# Side-chain swaps in a nanobody against a PqqD family protein

The target is an HPr-rel-A system PqqD family protein from Bacteroidota.

Target sequence: MRIKPTIAINDNGFLFDPNTGESYTTNPVGREIVFHLKNGMQENEIKEEIRARYDVEEITLEKNMIDFFAMLKHYNLSEEKDK

Starting nanobody, numbered sequentially along the chain: QVQLVESGGGLVQAGGSLRLSCAASGLTSSTYAIAWFRRAPGKEREFVAAISWSSGSTYYADSVKGRFTISRDHAKNTVSLQMNSLRPEDTAVYYCAAADGDFIGFINLPLFYDYWGQGTRVTVSA

Co-folded model of the target and the binder:
Amino acid sequence: MRIKPTIAINDNGFLFDPNTGESYTTNPVGREIVFHLKNGMQENEIKEEIRARYDVEEITLEKNMIDFFAMLKHYNLSEEKDK
Amino acid sequence: QVQLVESGGGLVQAGGSLRLSCAASGLTSSTYAIAWFRRAPGKEREFVAAISWSSGSTYYADSVKGRFTISRDHAKNTVSLQMNSLRPEDTAVYYCAAADGDFIGFINLPLFYDYWGQGTRVTVSA
């Protein structure tokens, strides 16, 4: 999964879709995930990075990451890599 | 069971103030986002403000920054929205919403929130 190149992103967790005019604001962990996706990090790598920085149980993080990625897809902010 | 009950809605003149309250019960973890959304007739729900229950970090829609203040009271299990300098375009039903146990999310999106109150009506007359 990657963030669509048409989505405007700033370092504060703000995303803007110019095609729909919709804005999105993440919490601090969501901001880190969006940043890692923008830089080409894979989902498993992102999970390990978050676990290293935050005191969170793995099963809780996995559930939250699945839900977050589903939201990215639902709002058409992401695209799958061809492979 | 999480329950959210809004109160404090009413009729107010433009330039006036109103304070909304959201009573939350049944929260099962310490990691909540609690937010206010509003829906004007013929429009979609619009994000107004949110607060992290544990950290107290706040978020505001651009249309309300500087006029509205969200706050929390741990002792009363309430989240409040102080609305100042009200305008006719602030007329809407205001909903309290909560995301329980969320670690990661888009705080301005309705889909992020698991629980919703019934709403309280605010009417701002010219």
């Amino acid at each position: 999964m990657r963030i669509k190149p048409t989505i405007a992103i700033n370092d504060n967790g703000f995303l803007f879709d110019p095609n729909t005019g919709e804005s999105y604001t993440t919490n601090p962990v969501g901001r880190e995930i969006v940043f890692h996706l923008k830089n080409g990090m894979q989902e498993n790598e992102i999970k390990e990075e978050i676990r290293a920085r935050y005191d969170v149980e793995e099963i809780t993080l996995e559930k939250n990451m699945i839900d977050f990625f589903a939201m990215l897809k639902h709002y058409n902010l992401s695209e799958e890599k061809d492979k | 069971q999480v329950q959210l009950v809004e109160s404090g809605g009413g009729l107010v003149q433009a330039g006036g103030s109103l304070r909304l309250s959201c009573a939350a019960s049944g929260l099962t973890s310490s990691t909540y986002a609690i937010a206010w959304f509003r829906r004007a007739p013929g429009k979609e729900r619009e994000f107004v403000a949110a607060i992290s229950w544990s950290s107290g970090s706040t978020y505001y829609a651009d249309s309300v920054k500087g006029r509205f203040t969200i706050s929390r009271d741990h002792a009363k299990n309430t989240v409040s929205l102080q609305m100042n300098s009200l305008r006719p375009e602030d007329t809407a039903v205001y909903y309290c919403a909560a995301a329980d146990g969320d670690f990661i999310g888009f705080i301005n999106l309705p889909l992020f929130y698991d629980y919703w109150g019934q709403g309280t009506r605010v009417t701002v007359s010219a």

All structures and outcomes described here are computed predictions rather than measurements.

## 1. F106Q

Introduced into the starting binder, F106Q is predicted to be a large setback for binding. Phe106, in the binder's CDR3 loop, lies against target Leu15, Tyr24, Thr26, Phe68, Met71 and Leu72. The variant cannot be placed reliably, but a polar amide probably suits this largely hydrophobic patch poorly.

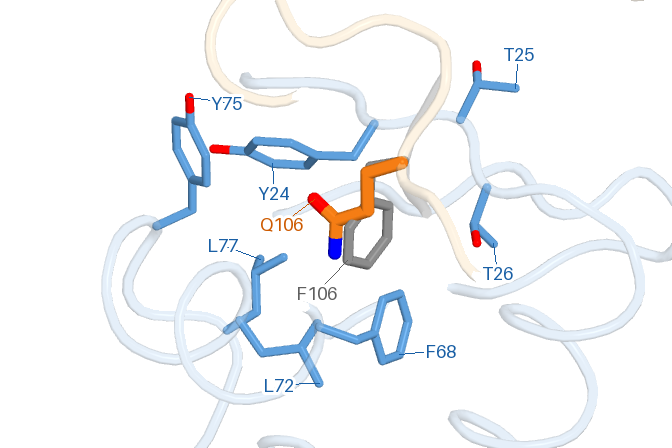
F106Q, with the old side chain in gray, the new one in orange and target residues, including Tyr24, Phe68 and Leu72, in blue. Only one of the repeated predictions is pictured each time, with dashes for its possible hydrogen bonds; the text follows the consensus of the predictions, so the two can differ.

## 2. I107N

If I107N is engineered into the binder, the target is expected to find it a much looser partner. Ile107 in CDR3 pairs backbone to backbone with target strand residue Thr25 and also rests against it. No dependable pose emerges for the variant. Asparagine favors extended backbones less than isoleucine does, which may undermine the pairing.

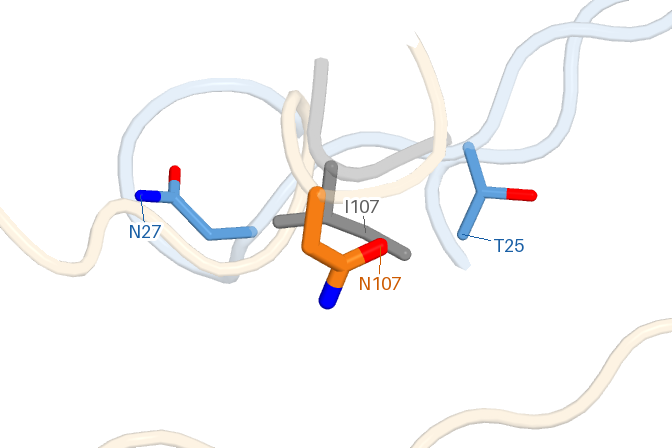
I107N laid onto the earlier design's pose, beside target Thr25 and Asn27.

## 3. F103Y/N108L

Predicted binding after F103Y/N108L is sharply reduced. In CDR3, Phe103 touches target Val29, Ile50, Tyr54, Val56, Leu61 and Asn64, while Asn108 hydrogen-bonds to the target backbone at Ser23 and Thr25. Tyrosine adds a hydroxyl, and leucine removes the bonding amide. The variant's placement is uncertain, and either swap could be responsible.

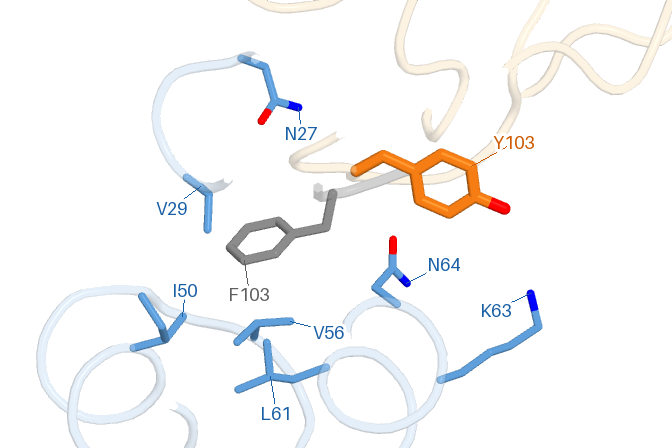
F103Y laid onto the earlier design's pose, near target Val29, Ile50 and Leu61.

## 4. L111Y

Modelled affinity for the target after L111Y is reduced. Leu111 in CDR3 meets Met71, His74 and Tyr75 on a target helix. The larger ring may fit poorly there, although no reliable pose is available to confirm crowding.

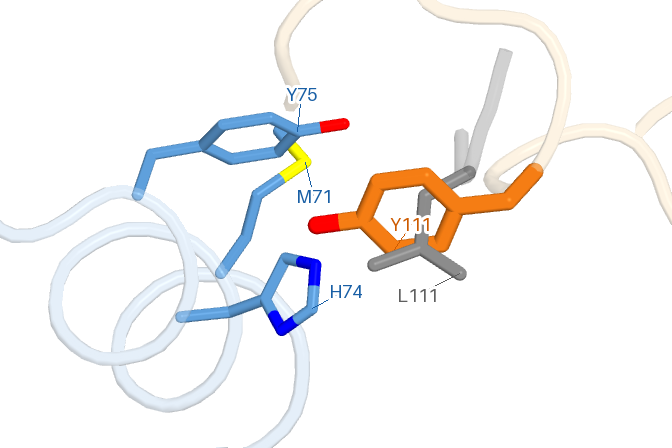
L111Y beside target Met71, His74 and Tyr75.

## 5. I104V

With I104V, the binder's computed hold is neither tighter nor looser. Ile104 in CDR3 sits among target helix residues Val29, Ile33, Asn64, Met65 and Phe68. Valine loses Met65, keeps the rest and adds a backbone hydrogen bond to Asn64, so a smaller branched hydrophobe appears sufficient. The swap is not carried forward.

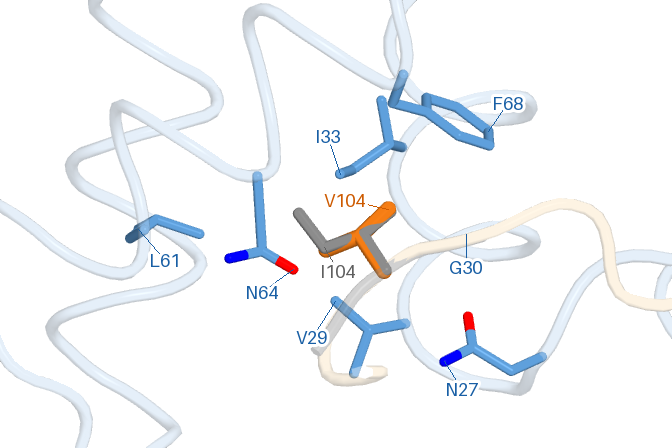
I104V among target Val29, Ile33, Asn64 and Phe68.

## 6. N108Y

N108Y is a predicted setback for binding. The binder's Asn108 lies against target Tyr24 and Thr25 while bonding to the backbone of their strand. The new contacts are unresolved, but a long aromatic side chain is unlikely to reproduce the short amide's hydrogen bonds.

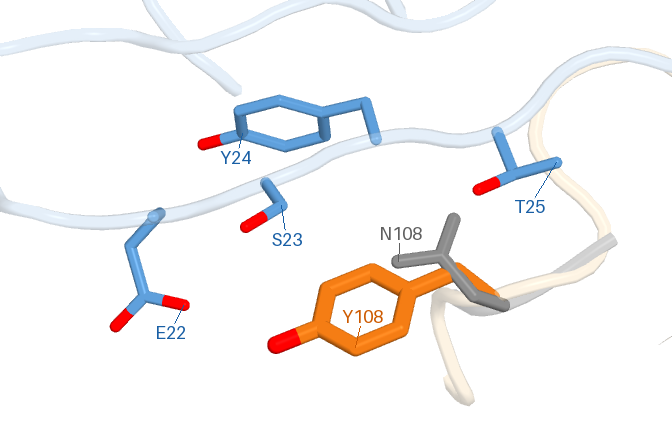
N108Y superimposed on the earlier design's pose, beside target Ser23, Tyr24 and Thr25.

## 7. I107T

A binder carrying I107T is expected to be a looser partner for the target. Threonine keeps the branching of binder Ile107, which may explain why it costs less than asparagine, but offers less nonpolar surface to target Thr25. Without a trustworthy pose, this remains an inference.

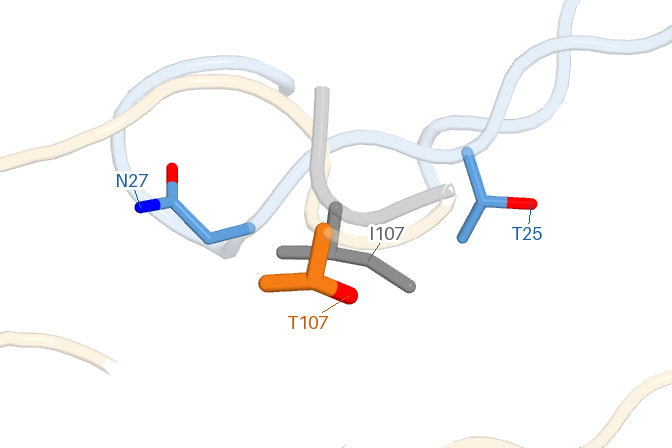
I107T superimposed on the earlier design's pose, near target Thr25 and Asn27.

## 8. F103R

Predicted binding after F103R is greatly improved. The binder's Arg103 keeps the backbone hydrogen bond to target Asn27 but gives up the ring's hydrophobic contacts, and binder Asp102 takes over the backbone bond to target Asn64. Binder Ile104, Leu109 and Leu111 also lose touch with target Met65, Met71 and His74, respectively.

These changes are mostly losses and do not explain the gain. F103R is carried forward as the best design so far.

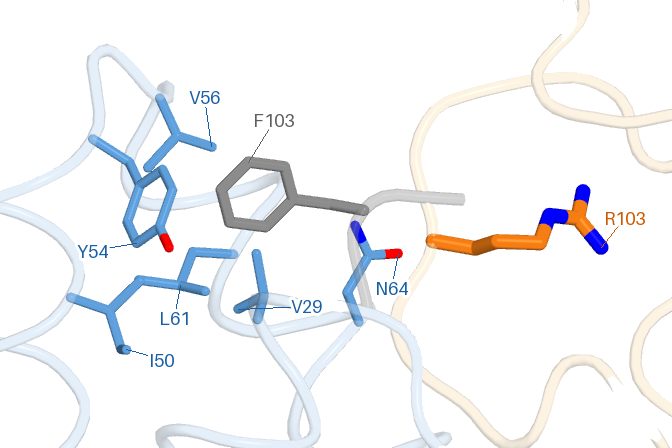
F103R with target Val29, Ile50, Tyr54, Val56, Leu61 and Asn64.

## 9. Y32H/N108W

Computed affinity after Y32H/N108W falls far below that of the best design so far. In that design, Tyr32 in CDR1 touches and hydrogen-bonds to target Asn27. Histidine has a shorter reach, and tryptophan at binder position 108 probably cannot maintain the bonds to the target strand. The variant has no clear placement, and the effects cannot be separated.

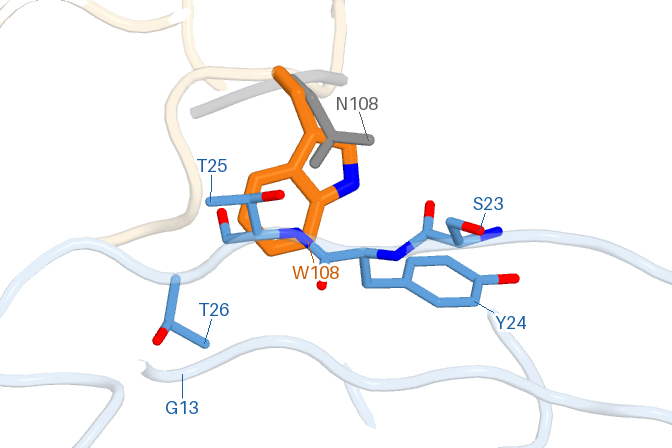
N108W overlaid on the earlier design's pose, beside target Ser23, Tyr24 and Thr25.

## 10. Y32E/G105Y

With Y32E/G105Y, the modelled hold on the target is much looser. Binder Glu32 makes no steady contact, forfeiting the bond to target Asn27. In CDR3, Tyr105 keeps glycine's backbone pairing with that asparagine and leans against it, but loses a further hydrogen bond to it. Binder Phe106 leaves target Thr25, while binder Phe112 gains target Met71. Weaker bonding around target Asn27 is a plausible cause, though neither swap is isolated.

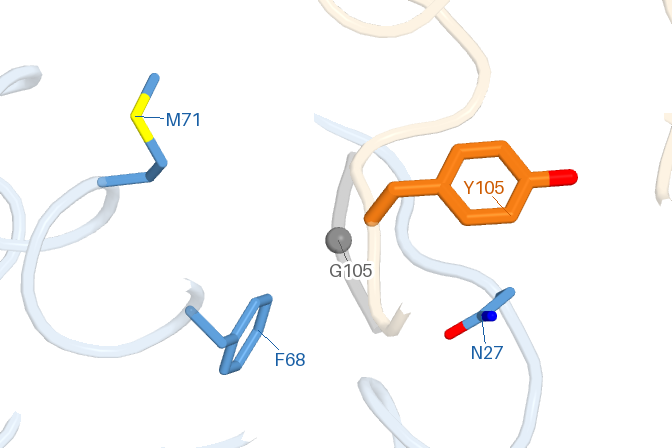
G105Y with target Asn27, Phe68 and Met71.

## 11. I104F/G105L

Introduced together, I104F/G105L are a large predicted setback for binding. Binder Ile104 nestles against the target helices, and binder Gly105 bonds through its backbone to target Asn27. Both swaps add bulk where the loop approaches closely, so crowding by either is plausible, but the variant yields no dependable pose.

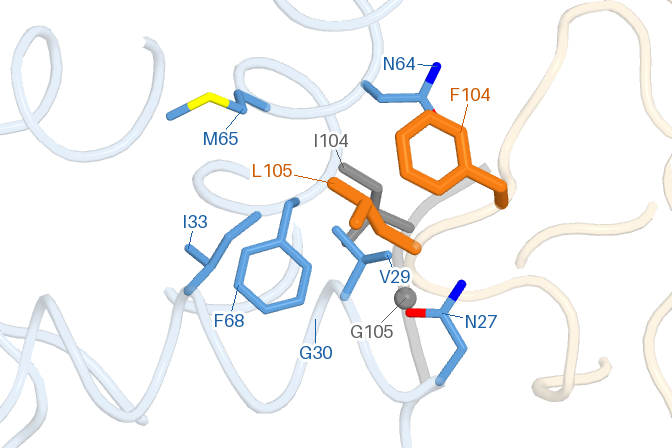
I104F/G105L near target Asn27, Val29, Ile33 and Phe68.

## 12. F106L

If F106L is engineered into the binder, the target is predicted to find it a looser partner. Leucine retains target Tyr24, Thr26 and Phe68 and picks up Met71, but loses Thr25, Leu72 and Leu77. With the rest of the loop unchanged, the smaller side chain seems to fill the patch less completely.

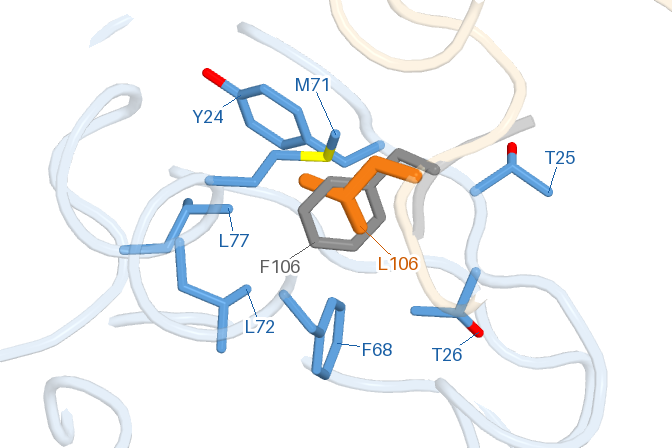
F106L among target Tyr24, Phe68, Met71, Leu72 and Leu77.

## 13. D102Q/F106S

Modelled binding after D102Q/F106S is greatly reduced. Asp102 in CDR3 bonds to target Asn64 through its backbone, which glutamine could in principle also do. Serine strips most of the nonpolar surface from binder position 106 and is the likelier cause, although the swaps are not separated and the pose is uncertain.

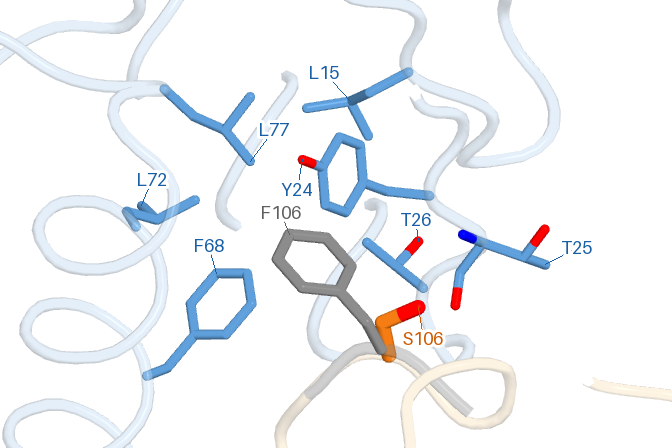
F106S overlaid on the earlier design's pose, among target Leu15, Tyr24, Phe68 and Leu72.

## 14. I104L/N108D

Predicted affinity after I104L/N108D is much lower. Leucine shifts the branch point of binder residue 104 beside target Val29 and Ile33. Aspartate at binder position 108 adds a charge and cannot donate a side-chain hydrogen bond to the target backbone. Either could matter, and the new contacts cannot be assigned.

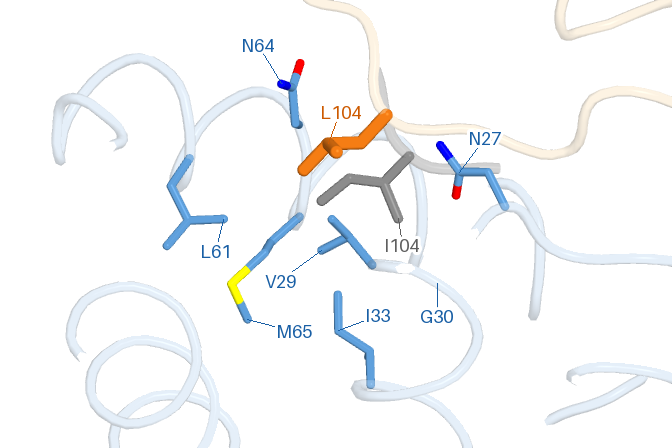
I104L laid onto the earlier design's pose, near target Val29, Ile33 and Asn64.

## 15. I104Q

With I104Q, the binder's computed hold is far looser. Glutamine still touches target Val29 and Asn64 but loses Ile33 and Phe68, and binder Tyr32 no longer bonds to target Asn27. Given the tolerance for valine, this suggests that the site needs compact nonpolar packing.

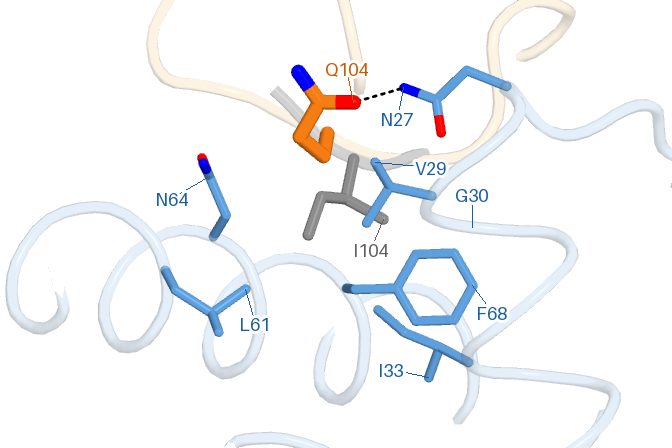
I104Q among target Val29, Ile33, Asn64 and Phe68.

## 16. F106L/L109V

Introduced into the binder, F106L/L109V is a predicted improvement for binding. Binder Leu106 contacts target Tyr24, Thr26, Phe68 and Met71, and keeps the Leu72 contact lost with F106L alone. Val109 in CDR3 touches target Tyr24 and Tyr75, as leucine did. Binder Leu111 gains target His74 and Tyr75, and binder Phe112 gains target Met71.

Because F106L alone is unfavorable, L109V makes the difference in this pairing, perhaps because a shorter side chain lets the loop settle against the target helix. Valine is untested alongside binder Phe106. Both swaps join F103R in the best design so far.

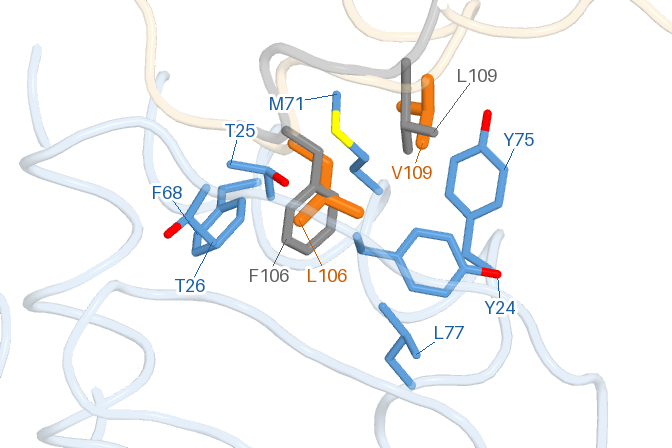
F106L/L109V with target Tyr24, Phe68, Met71 and Tyr75.

## 17. R103F/V109L

With R103F/V109L, the target is expected to find the binder a much looser partner. Both positions revert to their starting residues. Binder Phe103 regains target Val29, Ile50, Val56 and Leu61, and binder Leu109 adds target Met71. Binder Tyr59 and Asp102 also gain contacts around target Asn27.

However, binder Leu106 loses target Leu72, and binder Leu111 loses target Met71. Fit along this helix may outweigh the added contacts, though the loss cannot be assigned to either reversion alone.

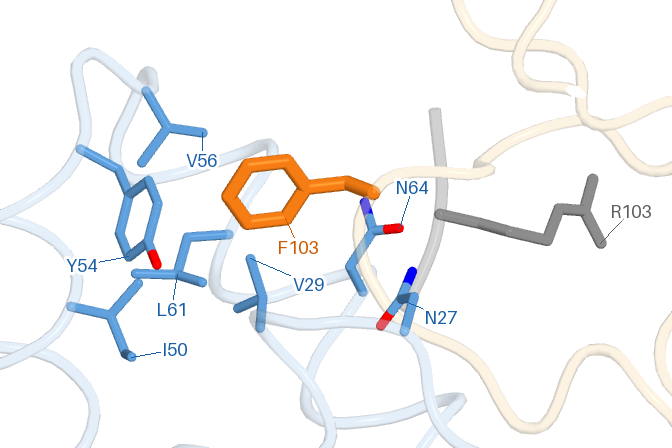
R103F near target Val29, Ile50, Val56 and Leu61.

## 18. L111T

Predicted binding after L111T is essentially unchanged. Binder Thr111 gives up leucine's contacts with target Met71 and His74, but stays against Tyr75 and hydrogen-bonds to it. The new bond may offset the lost packing. The swap is not carried forward.

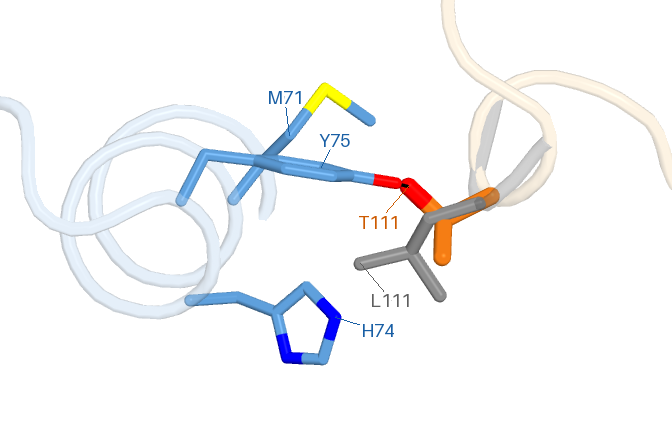
L111T beside target Met71, His74 and Tyr75.

## What the target wants from a binder

The best design overall carries F103R/F106L/L109V. It has a confidently modelled interface and is predicted to bind far better than the starting nanobody.

Final sequence: QVQLVESGGGLVQAGGSLRLSCAASGLTSSTYAIAWFRRAPGKEREFVAAISWSSGSTYYADSVKGRFTISRDHAKNTVSLQMNSLRPEDTAVYYCAAADGDRIGLINVPLFYDYWGQGTRVTVSA

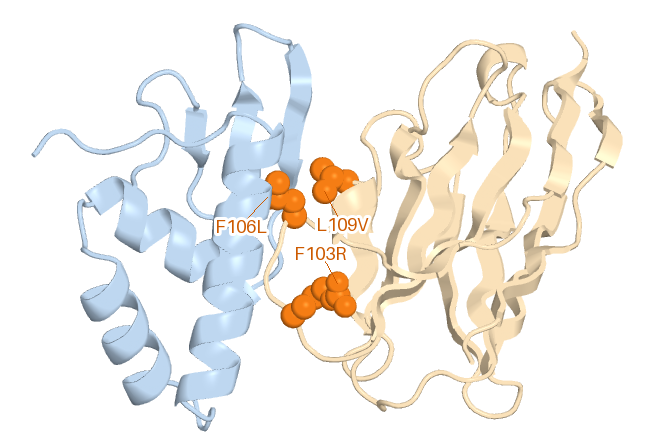
The final complex, with the target in pale blue, the binder in pale orange and the F103R/F106L/L109V side chains as orange spheres.

The predictions favor a CDR3 that pairs with the target strand while presenting nonpolar side chains to the helices. The pairing rests on binder Gly105, Ile107 and Asn108, which bond to target Ser23, Thr25 and Asn27. Polar replacements at binder position 107 and tyrosine at 108 are disfavored. Other swaps at 108, and bulky residues at 105, fare badly but appear only in combinations.

Against the helices, the models favor isoleucine or valine at binder position 104 and a hydrophobe at 106, with leucine preferred there only alongside Val109. They disfavor glutamine at both 104 and 106. Binder position 111 accepts leucine or threonine, while tyrosine does worse. At binder position 103, arginine is favored over phenylalanine despite touching less of the target, so added contact alone is a poor guide to predicted binding.